# A minibinder against a DUF5017 domain-containing protein

The target, from Chitinophaga, has the sequence: MKTVLIILSILTMTVSCKKEPKLDTPDFNLTASSVTFEAGKEGQFDFEGTAGIISFYSGETGFEYAPPGTAGSVNKSVTVKGYSDARPTKFTYTYAAKGTYKAFFVAKNVNIYAGKEVVRAITVTVTD

The starting binder, 63 residues long, is: QSFPEVLRMLVQILRKVKEENGGDEEIVKKYVKLLVDEYEKFFNKHGYQKDEVISIIFYFLNQ

Folding the sequences together gives this model.
């Protein structure tokens, strides 16, 4: 009887050992809440921290951020960092037209069990 | 279906491809491209572009 209880307890423990690995929220921030760029010239965004994946949504038509599963969630992004890329401290981008854009950086940590993300907004004023 | 569930399924398939082909990098790259292309609409819906997903897949294949 004790041997059967020990074996059953081991089997129960092996079944109960399935768990999601812990995944940290990305420690990723922009150094500013707004920037001013010149149209047609390369502008720069500066970062602190990093993540597994970092994506940029410029706020231009077709490149606007929306939460996943919403109508705008299929808009295009620019990849800032792939999973195995070296940690970036900056990202450059050229706006063609003057205006005010709501840009977003989306930083994600993912594994085969879970994902966590942060979304960082920045207002971009583009002048002629 | 969630993004981690699909990612796990693809990594499992690609691990088998890698095993069955002796770790041939060109064969694995070909299958990665094929699978990621097939699931592109799914990935885009979850906020991922193909190159981002490819980078995640290779990270877990090389573990």
């Amino acid at each position: 009887m004790k041997t059967v209880l020990i074996i059953l307890s081991i089997l129960t423990m092996t079944v109960s050992c399935k768990k999601e690995p812990k995944l940290d929220t990305p420690d990723f921030n922009l150094t500013a809440s707004s920037v001013t760029f010149e149209a047609g010239k390369e502008g720069q965004f500066d970062f602190e921290g990093t993540a597994g994946i970092i994506s940029f949504y410029s706020g231009e038509t077709g490149f606007e951020y929306a939460p996943p599963g919403t109508a705008g969630s299929v808009n295009k992004s620019v990849t800032v960092k792939g999973y195995s890329d070296a940690r970036p401290t900056k990202f450059t981008y050229t706006y063609a037209a003057k205006g005010t854009y709501k840009a977003f950086f989306v930083a994600k940590n993912v594994n085969i069990y879970a994902g966590k993300e942060v979304v960082r907004a920045i207002t971009v004023t583009v002048t002629d | 279906q969630s993004f981690p569930e699909v990612l796990r399924m693809l990594v499992q398939i690609l691990r088998k491809v890698k095993e069955e082909n002796g770790g041939d990098e060109e064969i694995v790259k070909k299958y990665v491209k094929l699978l990621v292309d097939e699931y592109e609409k799914f990935f885009n819906k979850h906020g991922y572009q193909k190159d981002e997903v490819i980078s995640i897949i290779f990270y877990f294949l090389n573990q």

The site spans target strands and their neighbouring loops. At the start, the binder's helix 1 rests against target Ile112, Tyr113 and Ala114, and a binder loop meets Ser77, Lys108 and Val110. Helix 3 covers a surface that includes target Ile53, Thr79 and Tyr83.

All structures and binding effects here are computed by a predictive model, not measured. Each mutant is compared with the parent sequence, meaning the best design so far.

## Helix 1 beside target Ile112

Does L7I make the predicted binder–target association less stable? Yes, it becomes less stable. Binder Leu7 packs against target Ile112, whereas isoleucine keeps no consistent contact. Both are hydrophobic and the same size, so branching nearer the backbone probably spoils the reach.

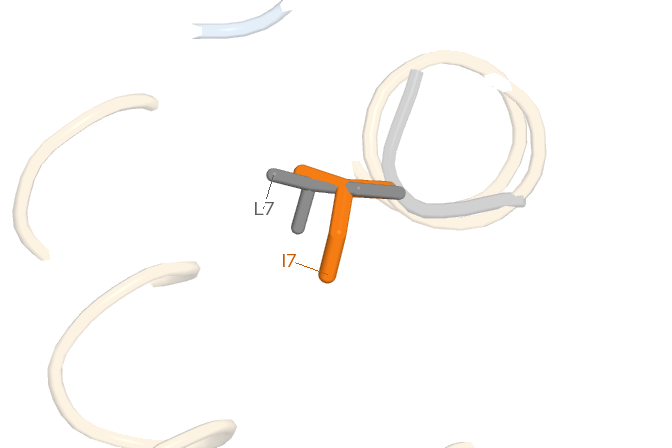
L7I, with no target residue near enough to draw; close-ups show the old side chain in gray, the new in orange and target residues in blue. These views use one predicted model apiece and draw its polar contacts as dashes; the text counts only contacts that most of the models share.

Is L7S positive, negative or null for predicted affinity? Negative, most likely. The model cannot place this mutant reliably, so its contacts are unknown. A small, polar serine presumably offers target Ile112 too little nonpolar surface. Leu7 stays.

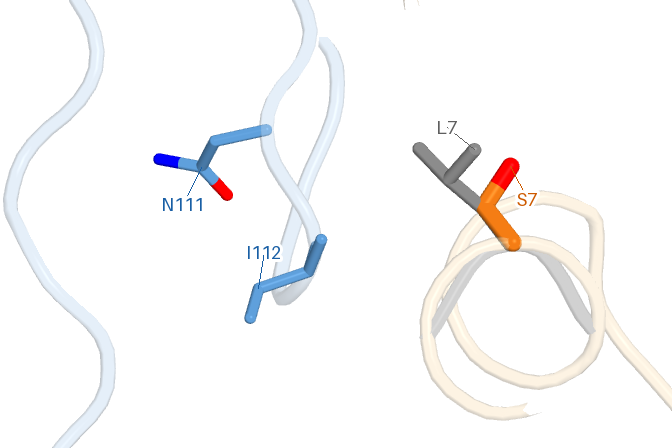
L7S with target Asn111 and Ile112.

## Helix 3 and the tip of helix 1

Is D51Y bad news for predicted binding? Yes, it is. In helix 3, Asp51 hydrogen-bonds to target Thr79. Tyrosine instead lies against Thr79 and bonds to target Ser55 and Ser77. Elsewhere, binder Asn44 gains contact with target Val74, but binder Leu7 loses target Ile112. The bulky ring may shift the binder at a cost that the new contacts do not repay, and Asp51 stays.

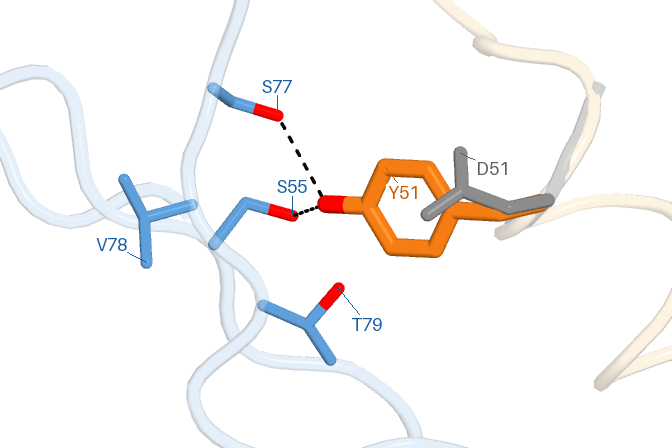
D51Y with target Ser55, Ser77, Val78 and Thr79.

Would you label Y59I a gain, a loss or neutral for predicted binding? A loss. Tyr59, further along helix 3, rests on target Tyr83, and with isoleucine the docking becomes uncertain. A branched aliphatic group may be a poor replacement for a flat ring against this aromatic partner. The substitution is dropped.

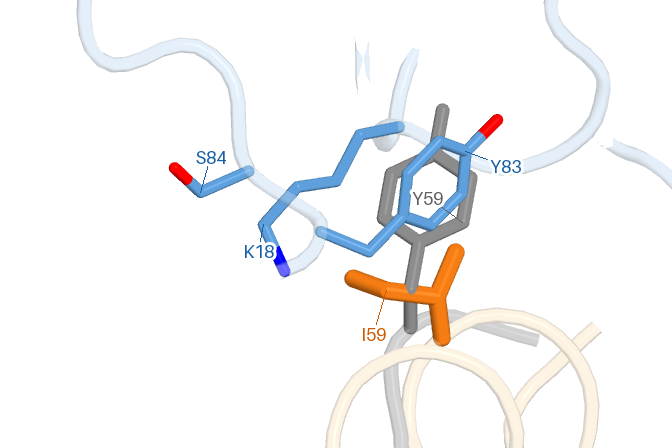
Y59I with target Lys18, Tyr83 and Ser84.

Does P4F render the binder less effective at binding in the model? No, more effective. Pro4, early in helix 1, touches target Tyr113 and Ala114. Phenylalanine keeps both and adds Val110 and Ile112. Covering more of this hydrophobic patch apparently outweighs the loss of binder Asp51's hydrogen bond to target Thr79. This mutant becomes the parent sequence.

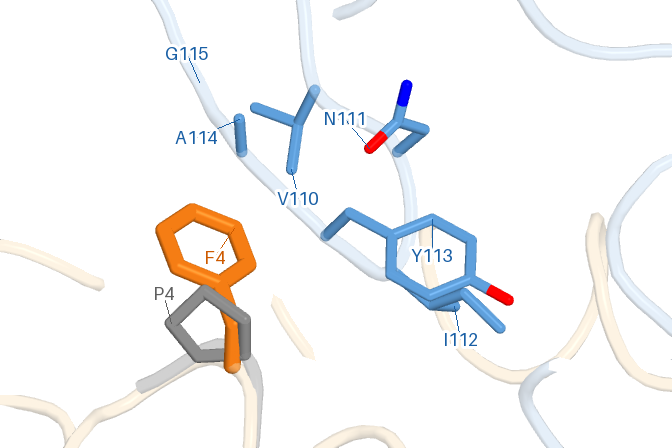
P4F with target Val110, Ile112, Tyr113 and Ala114.

Does Y59H make the predicted association less stable? No, it becomes more stable. Like the tyrosine, histidine packs against target Tyr83, and it adds a hydrogen bond to Ser84. Its flat ring with polar nitrogens seems suited to a spot where an aromatic residue adjoins a hydroxyl-bearing one. Y59H joins P4F in the parent sequence.

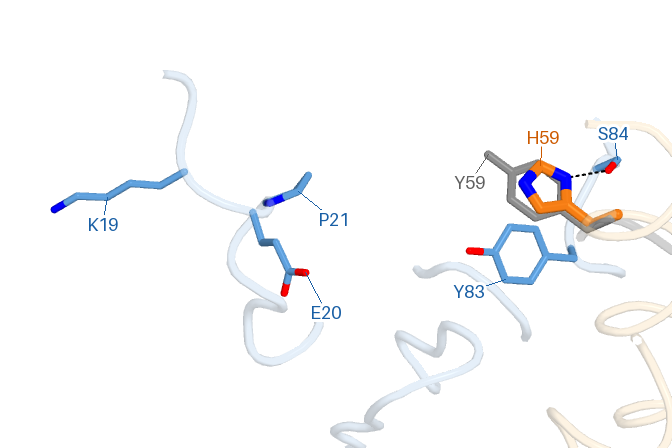
Y59H with target Tyr83 and Ser84.

## The binder's loop and helices 1 and 2

Is Q49T positive, negative or null for predicted affinity? Null, most likely. In the parent sequence, loop residue Gln49 hydrogen-bonds to target Tyr57 and the Asn75 backbone. The shorter threonine only grazes Tyr57 and Ser77, and a backbone bond between binder Lys45 and target Gly69 also disappears. These bonds may be worth little because water can replace them. Gln49 stays.

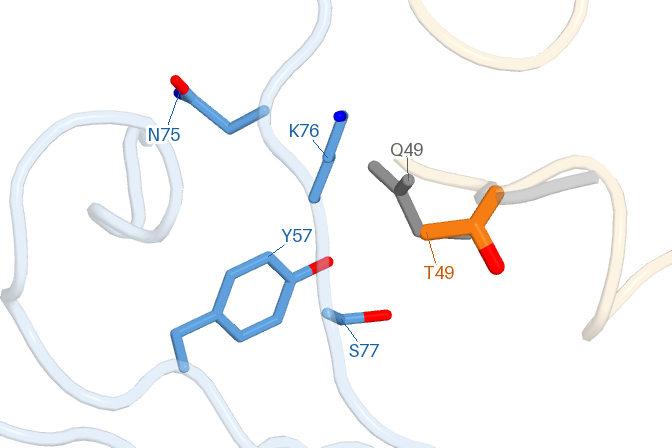
Q49T with target Tyr57, Asn75, Lys76 and Ser77.

Is E26K bad news for predicted binding? No, neither good nor bad. Neither glutamate nor lysine at this helix 2 position holds a contact with the target, which probably explains why reversing the charge matters so little. Glu26 is retained.

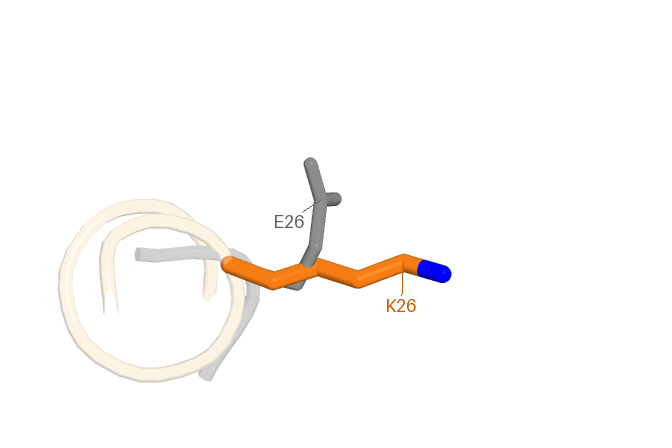
E26K, with no target residue near enough to draw.

Is Q12R a gain, a loss or neutral for predicted binding? Neutral. Gln12 in helix 1 has no lasting contact with the target, and the longer, positively charged arginine finds none either. The parent sequence is unchanged.

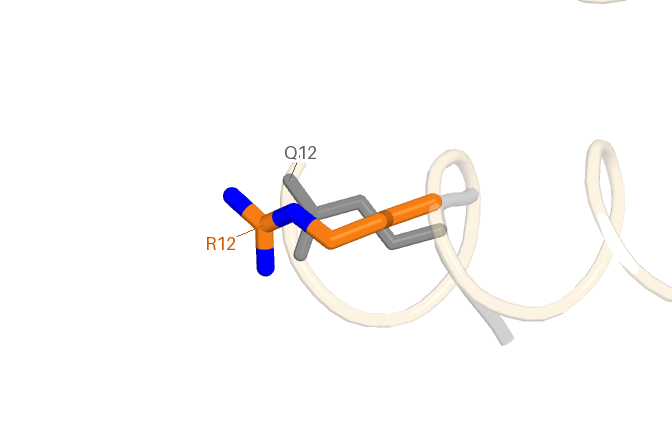
Q12R, with no target residue near enough to draw.

Does Y48K render the binder less effective at binding in the model? Yes, far less effective. Loop residue Tyr48 lies against target Lys108 and Val110, while the lysine mutant has no dependable docked position. The substitution removes a broad packing surface and would put a positive charge beside Lys108, and either could be responsible. Tyr48 stays.

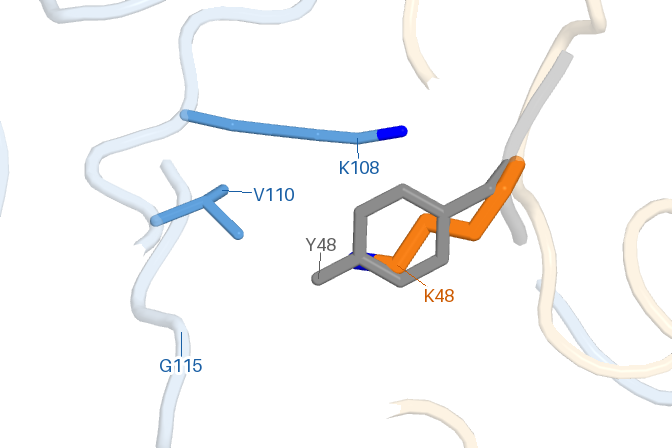
Y48K with target Lys108, Val110 and Gly115.

## Helix 1 and the loop along target residues 108–114

Does F4A make the predicted association less stable? Yes, much less stable. Binder Phe4 covers target Ile112, Tyr113 and Ala114 in the parent sequence, but alanine reaches only Tyr113. Binder Leu7 also loses target Ile112, and binder Phe60 trades target Tyr83 for Val110. The ring thus appears to help seat the rest of the binder, and it is kept.

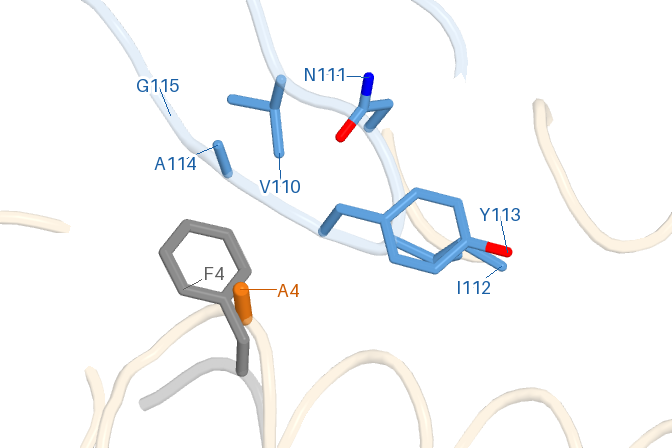
F4A with target Val110, Ile112, Tyr113 and Ala114.

Is V11L positive, negative or null for predicted affinity? Positive, most likely. Both valine and leucine at this helix 1 position only brush target Ile112, and binder Tyr48 loses its contact with target Val110, so the contacts do not explain the gain. Leucine's greater preference for helices might help. V11L enters the parent sequence alongside P4F and Y59H.

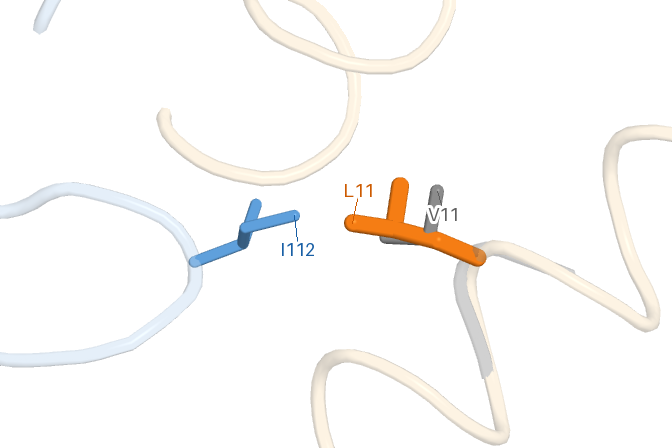
V11L with target Ile112.

Is Q49T bad news for predicted binding in this new parent sequence? No, neither good nor bad. Binder Gln49 now bonds to the backbone of target Asn75 and rests on Ser77, while threonine again only skims Tyr57 and Ser77. The repeated result suggests that glutamine's contacts add little, though it stays in place.

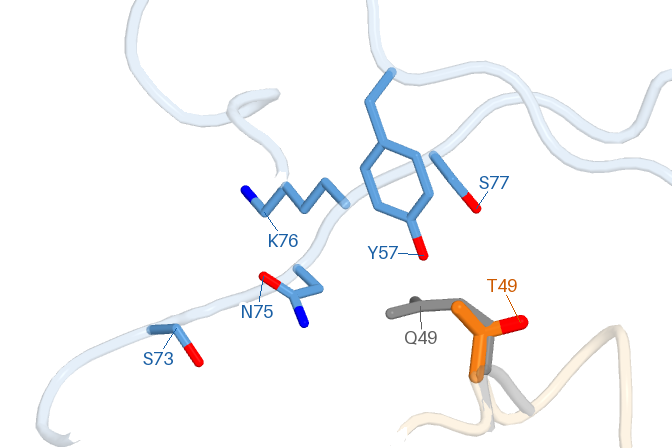
Q49T with target Tyr57, Ser73, Asn75 and Ser77.

Is Q12Y a gain, a loss or neutral for predicted binding? Neutral. Like glutamine and arginine, tyrosine at binder position 12 forms no persistent contact with the target. An aromatic ring seems to bring nothing without a surface to lie against, and Gln12 remains.

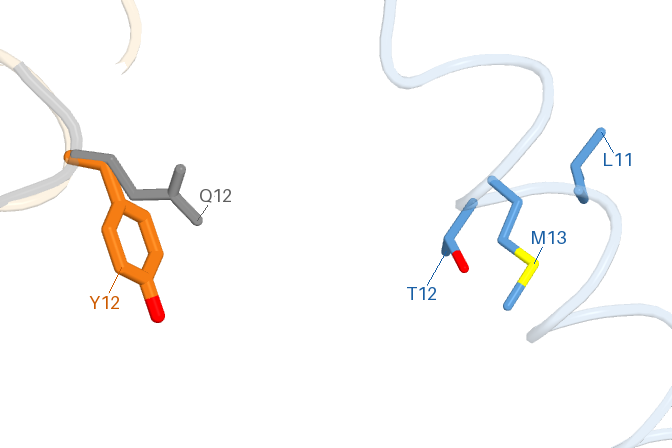
Q12Y with target Leu11, Thr12 and Met13.

Does Q49A render the binder less effective at binding in the model? No, about equally effective. Alanine gives up the bond to the target Asn75 backbone and has only glancing contact with Tyr57 and Ser77. In helix 3, Glu52 gains packing against target Ser55, while the binder's own Ser55 loses target Gly82. Position 49 appears not to need a polar side chain, but with no gain the substitution is dropped.

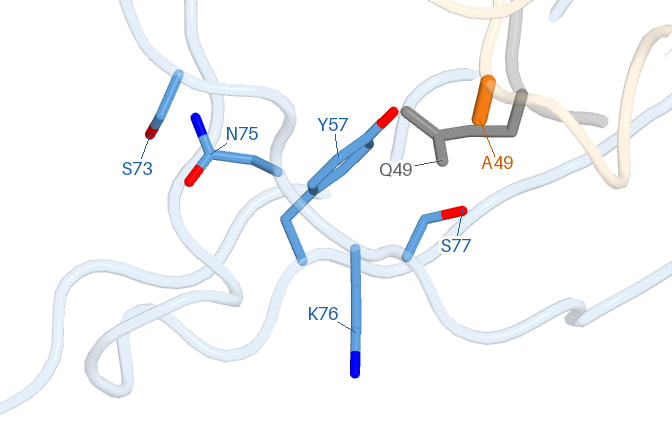
Q49A with target Tyr57, Ser73, Asn75 and Ser77.

Does Y48F make the predicted association less stable? No, stability is about the same. Binder Tyr48 now packs against target Lys108, and phenylalanine touches both Lys108 and Val110. Taken with Y48K, this suggests that the uncharged ring matters and the hydroxyl is dispensable. Tyr48 is retained.

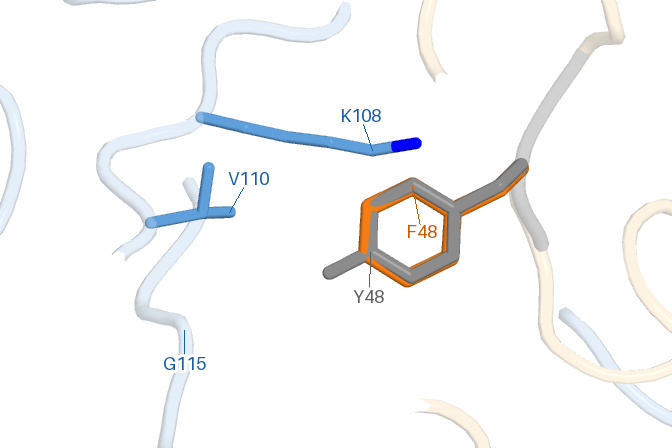
Y48F with target Lys108, Val110 and Gly115.

Is F4L positive, negative or null for predicted affinity? Strongly negative, most likely. Binder Phe4 here spans target Val110, Ile112, Tyr113 and Ala114. Leucine holds only the last two, the same pair that proline touched, and renewed contact between binder Tyr48 and target Val110 does not compensate. Hydrophobicity alone seems insufficient without the ring's breadth, so Phe4 stays.

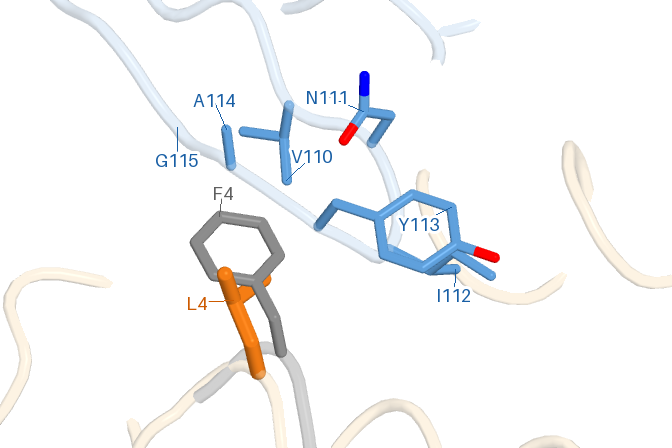
F4L with target Val110, Ile112, Tyr113 and Ala114.

## The whole interface

The best design carries P4F+V11L+Y59H. It is predicted to bind far better than the starting binder, and its interface is modelled with confidence.

Its sequence is: QSFFEVLRMLLQILRKVKEENGGDEEIVKKYVKLLVDEYEKFFNKHGYQKDEVISIIFHFLNQ

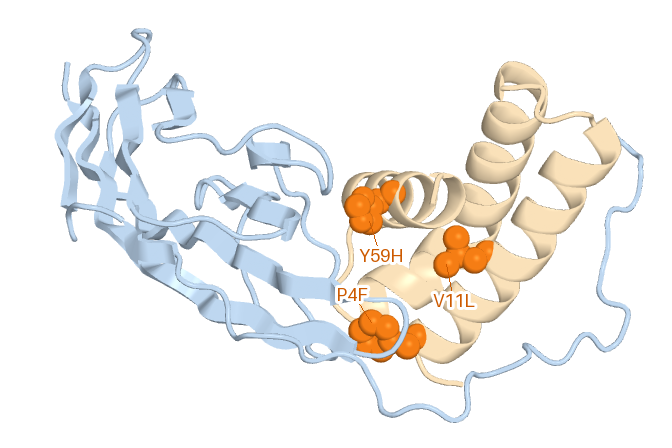
The final complex, with the target in pale blue, the binder in pale orange and the side chains that differ from the start as orange spheres.

The predictions favor aromatic side chains at three binder positions. Position 4 does best with phenylalanine across target Val110, Ile112, Tyr113 and Ala114. Position 48 takes tyrosine or phenylalanine against target Lys108. Position 59 does best with histidine, which both packs against target Tyr83 and bonds to Ser84. Leucine is preferred at binder positions 7 and 11, near target Ile112, though the contacts leave the gain at 11 unexplained.

Other binder residues support the modelled interface but were never varied. Arg8 and Phe60 lie against target Ile112, Ile56 covers target Ile53 and Val110, Glu52 forms a salt bridge with target Lys108, and Ser55 bonds to the backbone of target Tyr83.

Binder positions 12, 26 and 49 tolerate the substitutions tried, with no predicted benefit. The predictions argue most strongly against alanine or leucine at position 4 and lysine at 48, and they also disfavor isoleucine or serine at 7, tyrosine at 51 and isoleucine at 59.